# Side-chain preferences of a minibinder for a DUF4065 domain-containing protein

A helix-borne phenylalanine marked the binding site on the target, a DUF4065 domain-containing protein from a Candidatus Aenigmatarchaeota archaeon. All structures and outcomes here came from computation, with no affinities measured.

Target sequence: MGGILSINKKVLIYVIKKLRERRSFYGKLQVMKLMFLIDHFDVESKILTKNSFLGNEYIIYHFGPFSFEVSEEYDRIKDEELKNEVKLEEKIKEKVDLIIENFGKFNGWTLQEKCMKMLGISIEEKYKFMGLKISEIVKN

Starting minibinder, 67 residues: MSAAELLDLGLRRIVPYLYRALKKGKPGGIYGAEHFLELHKDVEPSPEAKELIRELREALEEVKRRQ

A model of the two together, with the target as the first chain:
Amino acid sequence: MGGILSINKKVLIYVIKKLRERRSFYGKLQVMKLMFLIDHFDVESKILTKNSFLGNEYIIYHFGPFSFEVSEEYDRIKDEELKNEVKLEEKIKEKVDLIIENFGKFNGWTLQEKCMKMLGISIEEKYKFMGLKISEIVKN
Amino acid sequence: MSAAELLDLGLRRIVPYLYRALKKGKPGGIYGAEHFLELHKDVEPSPEAKELIRELREALEEVKRRQ
């Protein structure tokens, strides 16, 4: 790998490639929610964590948890970069693989519903929480 | 509270978030401010949200001049 890829870009490329291998790549909304779950969901305890595993910051936005940094990096991925093999640190790869195993089969809308349920926010309440940081909502 | 009022409340919270991201030079700040302004260009905001959006646009233009 060319050495200047951010950790986010490496993880995004890895996720997209894994989802394509599984024939379950459904687009940006799906990937954004998977990144949110990588950052904030502990599969073993089945709870959301206040600390962000990769350090991305999320807010409640139009379609649930959203990070402007992750969104920008997603939009900047070029087709030739998706051909590259990406190596992730073992601990990061383990977390990412576990999230994909548990959630990679769902499309973005299903993941949005699951994430909002985990946050305890109904669809009717979404705009009441819009703009709040996930770290301010999650209690551990 | 109506759906329009709830949306405006959310905008009044998101705009200061983006403003702070621009001022701190956070990754995604310029991208986020530009995307937000384009996405909501046809929304008629409350007077309070309108003033916040004006300040965001000014901050965005200042930051872009320094690129």
């Amino acid at each position: 790998m060319g050495g200047i890829l951010s950790i986010n870009k490496k993880v995004l490329i890895y996720v997209i490639k894994k989802l394509r291998e599984r024939r379950s790549f459904y687009g940006k909304l799906q990937v954004m929610k998977l990144m949110f779950l990588i950052d904030h969901f502990d599969v073993e305890s089945k709870i959301l964590t206040k600390n962000s595993f990769l350090g991305n910051e999320y807010i409640i936005y139009h379609f649930g948890p959203f990070s402007f940094e992750v969104s920008e990096e997603y939009d900047r991925i070029k087709d030739e970069e998706l051909k590259n093999e990406v190596k992730l640190e073992e601990k990061i790869k383990e977390k990412v693989d576990l999230i994909i195993e548990n959630f990679g089969k769902f499309n973005g809308w299903t993941l949005q519903e699951k994430c909002m349920k985990m946050l305890g926010i109904s669809i009717e309440e979404k705009y009441k929480f819009m703009g709040l940081k996930i770290s301010e909502i999650v209690k551990n | 509270m109506s759906a329009a009022e709830l949306l405006d409340l959310g905008l009044r919270r998101i705009v200061p978030y983006l403003y702070r991201a621009l001022k701190k030079g956070k990754p995604g700040g310029i991208y986020g401010a530009e995307h937000f302004l384009e996405l909501h260009k046809d929304v008629e905001p409350s007077p309070e949200a309108k003033e916040l959006i004006r300040e965001l646009r000014e901050a965005l233009e200042e930051v872009k001049r320094r690129q």

In the starting model, the binder's first helix ran from target Tyr127 and Met130 to that phenylalanine, Phe68, while its second helix met target His62 and the surface around Ser71. Each mutant of the binder was built on, and compared with, the best design so far, called the reference.

## 1. Arg13Gln

Arg13Gln left the score essentially unchanged and was not kept. In helix 1, arginine had hydrogen-bonded to the backbone of target Lys128 and Met130. Glutamine did likewise and also reached the Tyr127 backbone, while its packing moved from Gly131 and Leu132 to Met130. This suggested that hydrogen bonding mattered more here than positive charge.

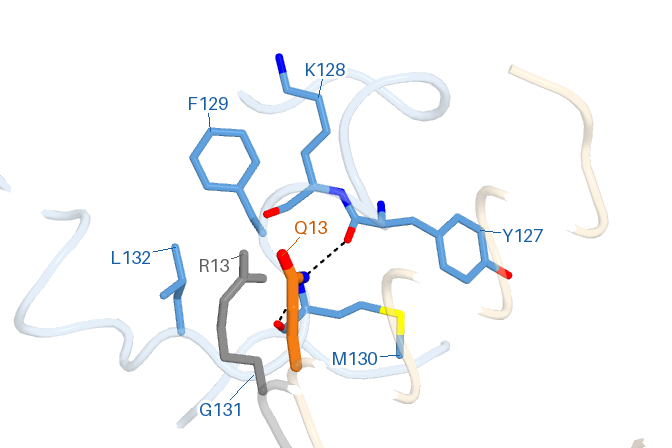
Arg13Gln, with the old side chain gray, the new one orange and target residues Tyr127 through Leu132 blue. Here and below, any dashes link polar atoms that lie close in one sampled model; the text counts only contacts that most of the models share.

## 2. Leu7Phe and Tyr31Leu

The Leu7Phe/Tyr31Leu mutant was far inferior by the score. In helix 2, Tyr31 had rested against target Phe68, Ser71 and Glu72 and hydrogen-bonded to Ser71 and Asp75. Leucine, lacking both ring and hydroxyl, retained only Glu72, while binder Phe7 settled against target Tyr127. Losing the tyrosine seemed the likelier cause, although the mutations were not separated.

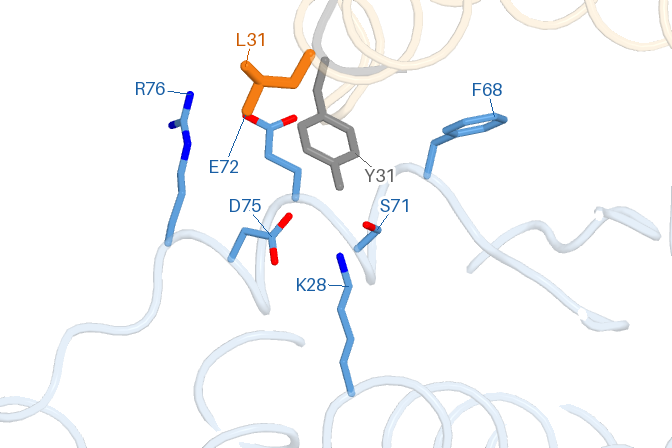
Tyr31Leu with target Lys28, Phe68, Ser71, Glu72, Asp75 and Arg76.

## 3. Tyr31Gln

Tyr31Gln was strongly disfavored by the calculation, and the binder could no longer be placed reliably. Glutamine can form hydrogen bonds, but presumably could not reproduce tyrosine's combination of a broad packing face and a rigid reach toward target Ser71 and Asp75.

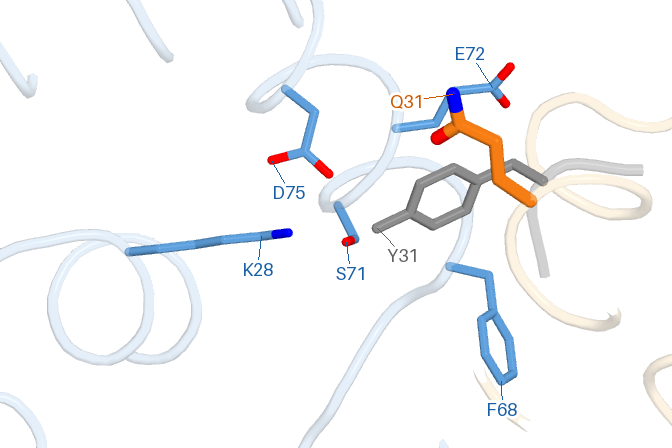
Tyr31Gln with target Lys28, Phe68, Ser71, Glu72 and Asp75.

## 4. Ile14Val

Ile14Val was expected to enhance affinity, and this mutant became the reference. Isoleucine in helix 1 had contacted target Tyr61, Met130 and Gly131. Valine kept Tyr61 and Met130 but exchanged Gly131 for Ile59. One carbon smaller and still branched, it may have seated more comfortably in this largely hydrophobic patch.

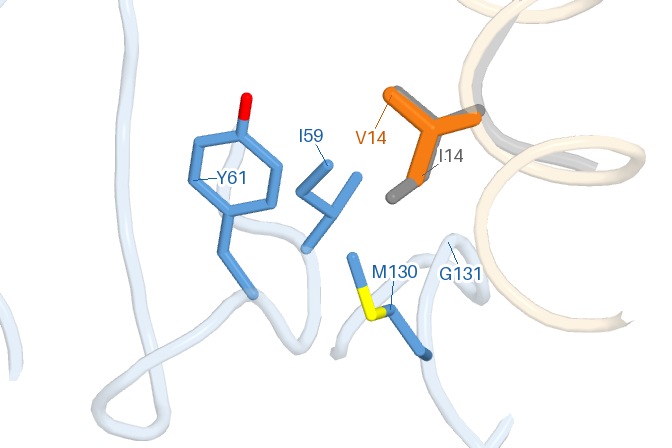
Ile14Val among target Ile59, Tyr61, Met130 and Gly131.

## 5. Gly10Val and Leu18Trp

The predicted effect of Gly10Val with Leu18Trp was strongly negative. In helix 1, Gly10 had only grazed target Tyr127 and Met130, whereas Leu18 had leaned on Phe68. Enlarging both may have crowded the helix away from the target, but no dependable model of the complex emerged, and neither mutation could be blamed alone.

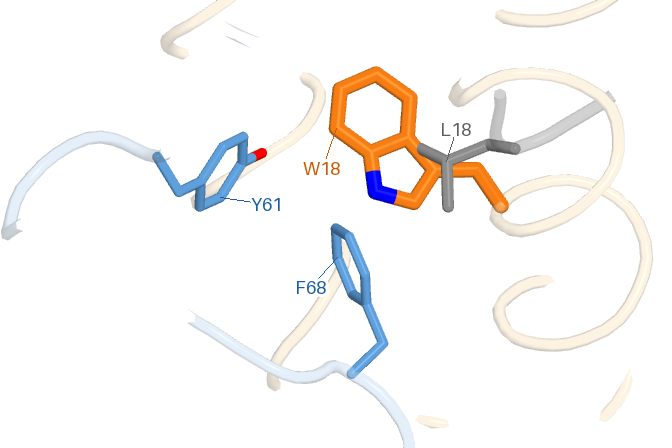
Leu18Trp with target Tyr61 and Phe68.

## 6. Leu18Ile

Leu18Ile was inferior by the score. Isoleucine still touched target Phe68, and the backbone of binder Gly28 gained a hydrogen bond to target Glu72, but the salt bridge from binder Lys26 to target Glu57 disappeared. Branching nearer the backbone may have altered the fit against the ring enough to shift the neighboring binder loop.

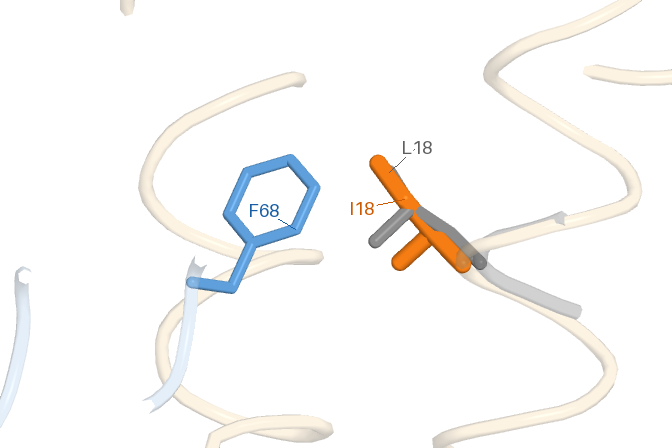
Leu18Ile beside target Phe68.

## 7. Lys26His

Lys26His was expected to reduce affinity sharply. The loop lysine had paired with target Glu57, whereas histidine, shorter and mostly uncharged, found no lasting partner. Binder Tyr31 also lost a hydrogen bond to target Lys28, so the penalty may have extended beyond the missing salt bridge.

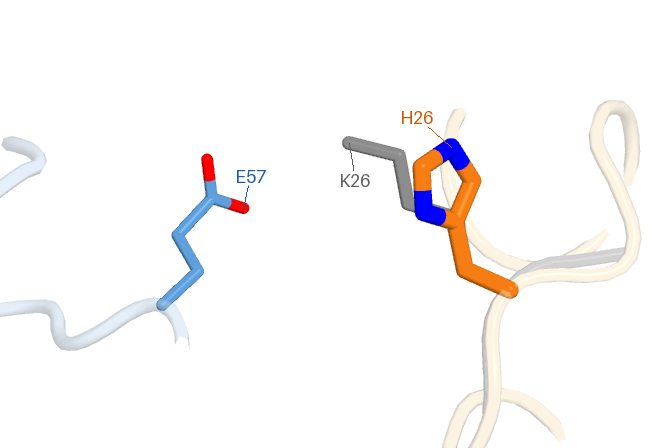
Lys26His with target Glu57.

## 8. Ala21Met

The calculation favored Ala21Met, which joined Val14 in the reference. Alanine in helix 1 had made no persistent contact, but methionine reached target Phe68, plausibly extending the nonpolar cover that binder Tyr17 and Leu18 gave the ring. Binder Tyr31 shifted its packing from Phe68 to target Asp75, and the binder's Gly28 backbone gained a hydrogen bond to target Glu72.

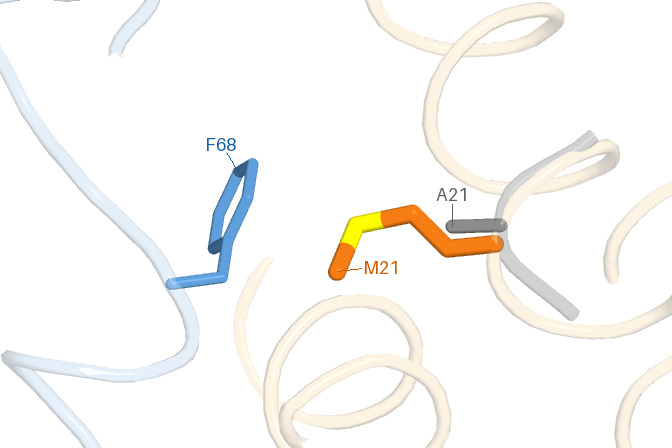
Ala21Met beside target Phe68.

## 9. Gly10Ala

Gly10Ala had a negative predicted effect. Where glycine had skimmed the target, the added methyl pressed on Met130, and binder Val14 lost its own contact with that residue. New packing between binder Leu6 and target Tyr127 did not compensate. Glycine probably left room for helix 1 to approach closely, consistent with the mutant containing Val10.

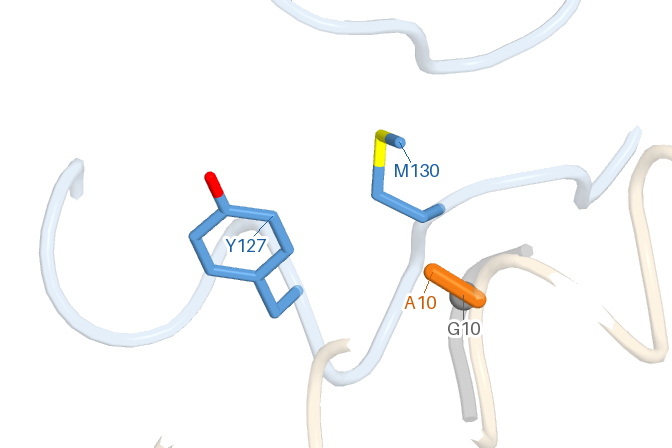
Gly10Ala with target Tyr127 and Met130.

## 10. Leu6Glu and Arg54Glu

Together, Leu6Glu and Arg54Glu were about neutral by the score and were not retained. Early in helix 1, Leu6 had brushed target Tyr127 and Lys128, and glutamate made similarly faint contact with Glu124 and Tyr127. Binder position 54, in helix 3, engaged the target with neither charge.

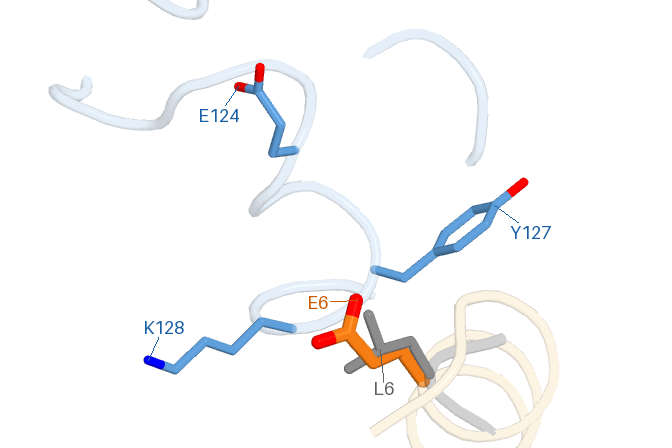
Leu6Glu near target Glu124, Tyr127 and Lys128.

## 11. Leu6Glu and His35Thr

The Leu6Glu/His35Thr mutant was superior by the score, and both mutations were carried forward. Glu6 now lay against target Lys128, a complementary charge, although no salt bridge was modelled. Neither histidine nor threonine at position 35 in helix 2 held a stable target contact, and binder Tyr31 stopped packing against target Asp75. The preceding neutral result hinted that Thr35 contributed, but the contacts did not show how, and neither mutation was tested alone.

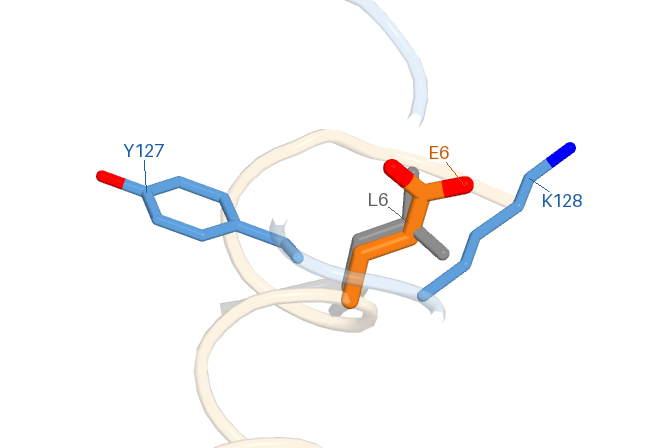
Leu6Glu near target Tyr127 and Lys128.

## 12. Arg54Glu and Glu55Ala

Arg54Glu with Glu55Ala made no appreciable predicted difference, so the reference stood. These helix 3 positions lacked sustained target contacts before and after, which probably explained their tolerance of altered charge.

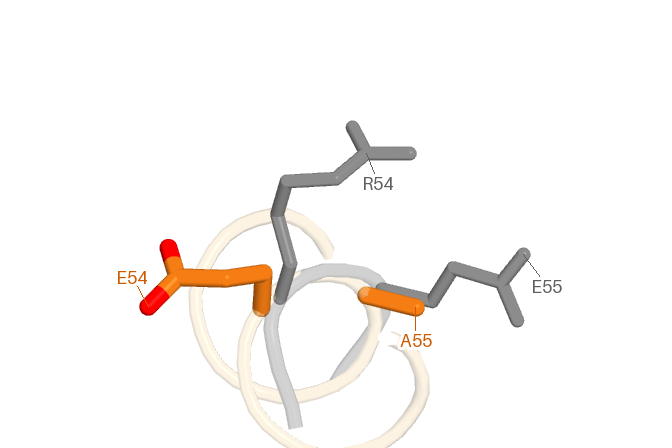
Arg54Glu and Glu55Ala, with no target residue near enough to be drawn.

## 13. Phe36Arg and His40Thr

The calculation heavily disfavored Phe36Arg with His40Thr, both in helix 2. Phe36 had scarcely met target Tyr61, whereas arginine hydrogen-bonded to Tyr61 and His62. Threonine, however, gave up the packing and hydrogen bond that binder His40 had made with His62.

Binder Leu7 also left target Tyr127 and Met130, and binder Arg13 lost its bond to the Tyr127 backbone. Gains from binder Met1 and Leu9 against Tyr127, and from binder Lys26 pairing with target Glu57, did not offset this. The binder appeared to have shifted, and either mutation could have been responsible.

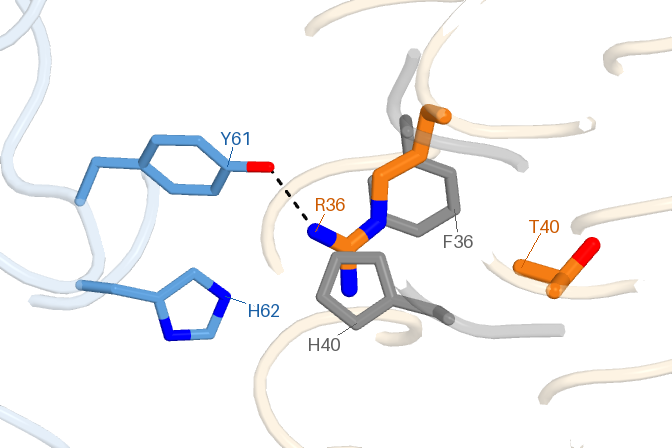
Phe36Arg and His40Thr with target Tyr61 and His62.

## 14. Val14Met

Val14Met was markedly inferior by the score. Methionine kept valine's contacts with target Ile59, Tyr61 and Met130 and added Phe68 and Gly131. Binder Tyr31 also regained Phe68, but binder Arg13 lost its hydrogen bond to the target's Tyr127 backbone. Since valine had outranked isoleucine too, extra bulk here probably hindered the seating of helix 1.

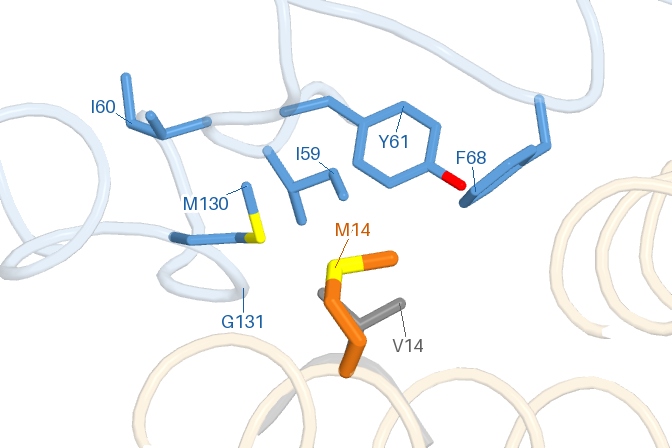
Val14Met among target Ile59, Ile60, Tyr61, Phe68, Met130 and Gly131.

## 15. Leu18Ala

A large reduction in affinity was predicted for Leu18Ala, and its binding arrangement was uncertain. Alanine's methyl group was presumably too short to replace leucine against target Phe68.

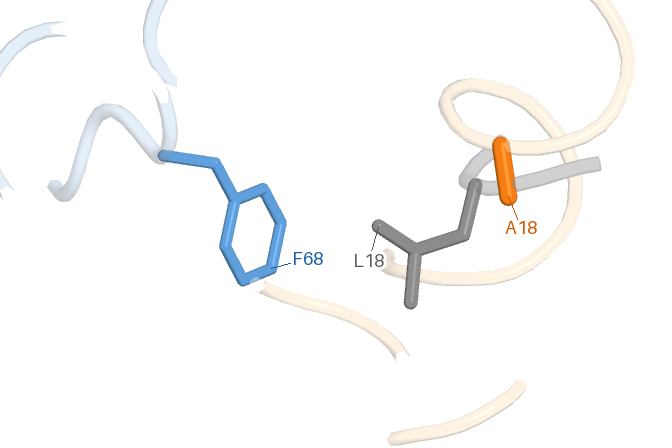
Leu18Ala, laid onto the earlier design's pose, with target Phe68.

## 16. Leu18Val

Leu18Val had a strongly negative predicted effect and yielded no trustworthy placement on the target. Valine shares isoleucine's early branch but is shorter. Taken together, the position 18 mutants suggested that target Phe68 called for leucine's reach and shape as well as its hydrophobicity.

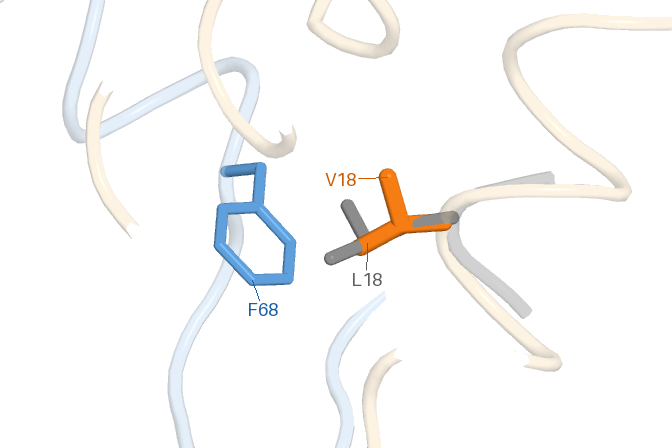
Leu18Val with target Phe68.

## 17. Leu7Trp

Leu7Trp was disfavored by the calculation. In the reference, this helix 1 leucine lay against target Tyr127 and Met130. Tryptophan kept Tyr127 but traded Met130 for target His62, which binder Leu39 now also touched. Binder Arg13 again lost its bond to the Tyr127 backbone, suggesting that the bulky ring disturbed the local fit.

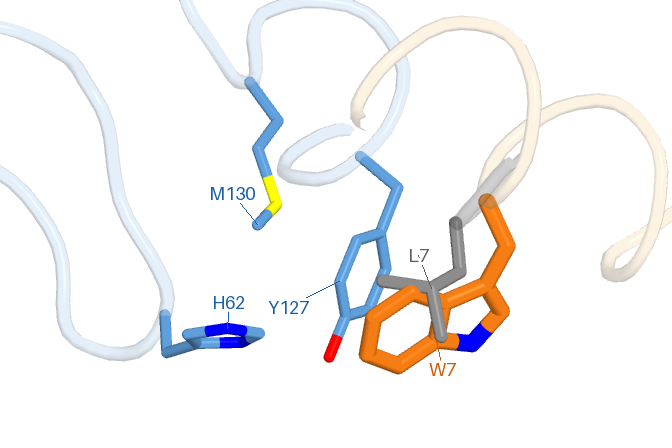
Leu7Trp with target His62, Tyr127 and Met130.

## The final design and the target's preferences

The best design combined Leu6Glu, Ile14Val, Ala21Met and His35Thr. It was far superior to the start by the score, and its interface was predicted with confidence.

Final sequence: MSAAEELDLGLRRVVPYLYRMLKKGKPGGIYGAETFLELHKDVEPSPEAKELIRELREALEEVKRRQ

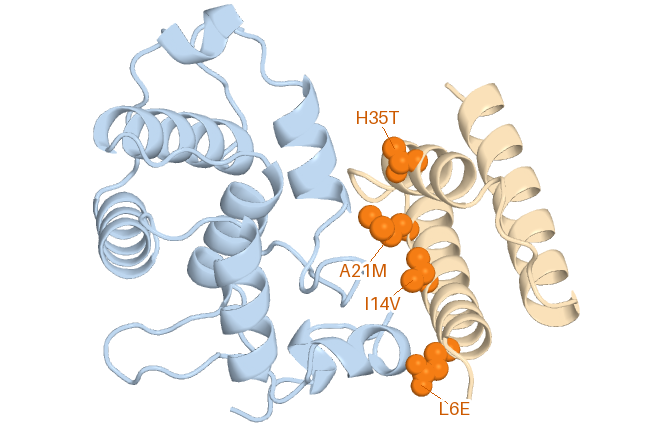
The final complex, with the target pale blue, the binder pale orange and side chains that differ from the start as orange spheres.

Along binder helix 1, the predictions favored closely sized nonpolar residues: Leu7 against target Tyr127 and Met130, glycine at position 10, compact Val14 against target Ile59, Tyr61 and Met130, and Leu18 and Met21 against target Phe68. Binder Tyr17, never varied, also covered Phe68 and hydrogen-bonded to target Glu57.

Among polar contacts, they favored arginine or glutamine at binder position 13 for the target backbone around Lys128, and tyrosine at 31 for target Lys28, Ser71 and Asp75. Lysine was preferred to histidine at 26, although its salt bridge was absent from the final model. Support for binder Glu6, Thr35 and His40 came only from paired mutations, and positions 54 and 55 appeared tolerant.

The predictions argued against adding bulk at binder positions 7, 10 or 14, shortening or rebranching Leu18, and giving up the ring and hydroxyl of Tyr31.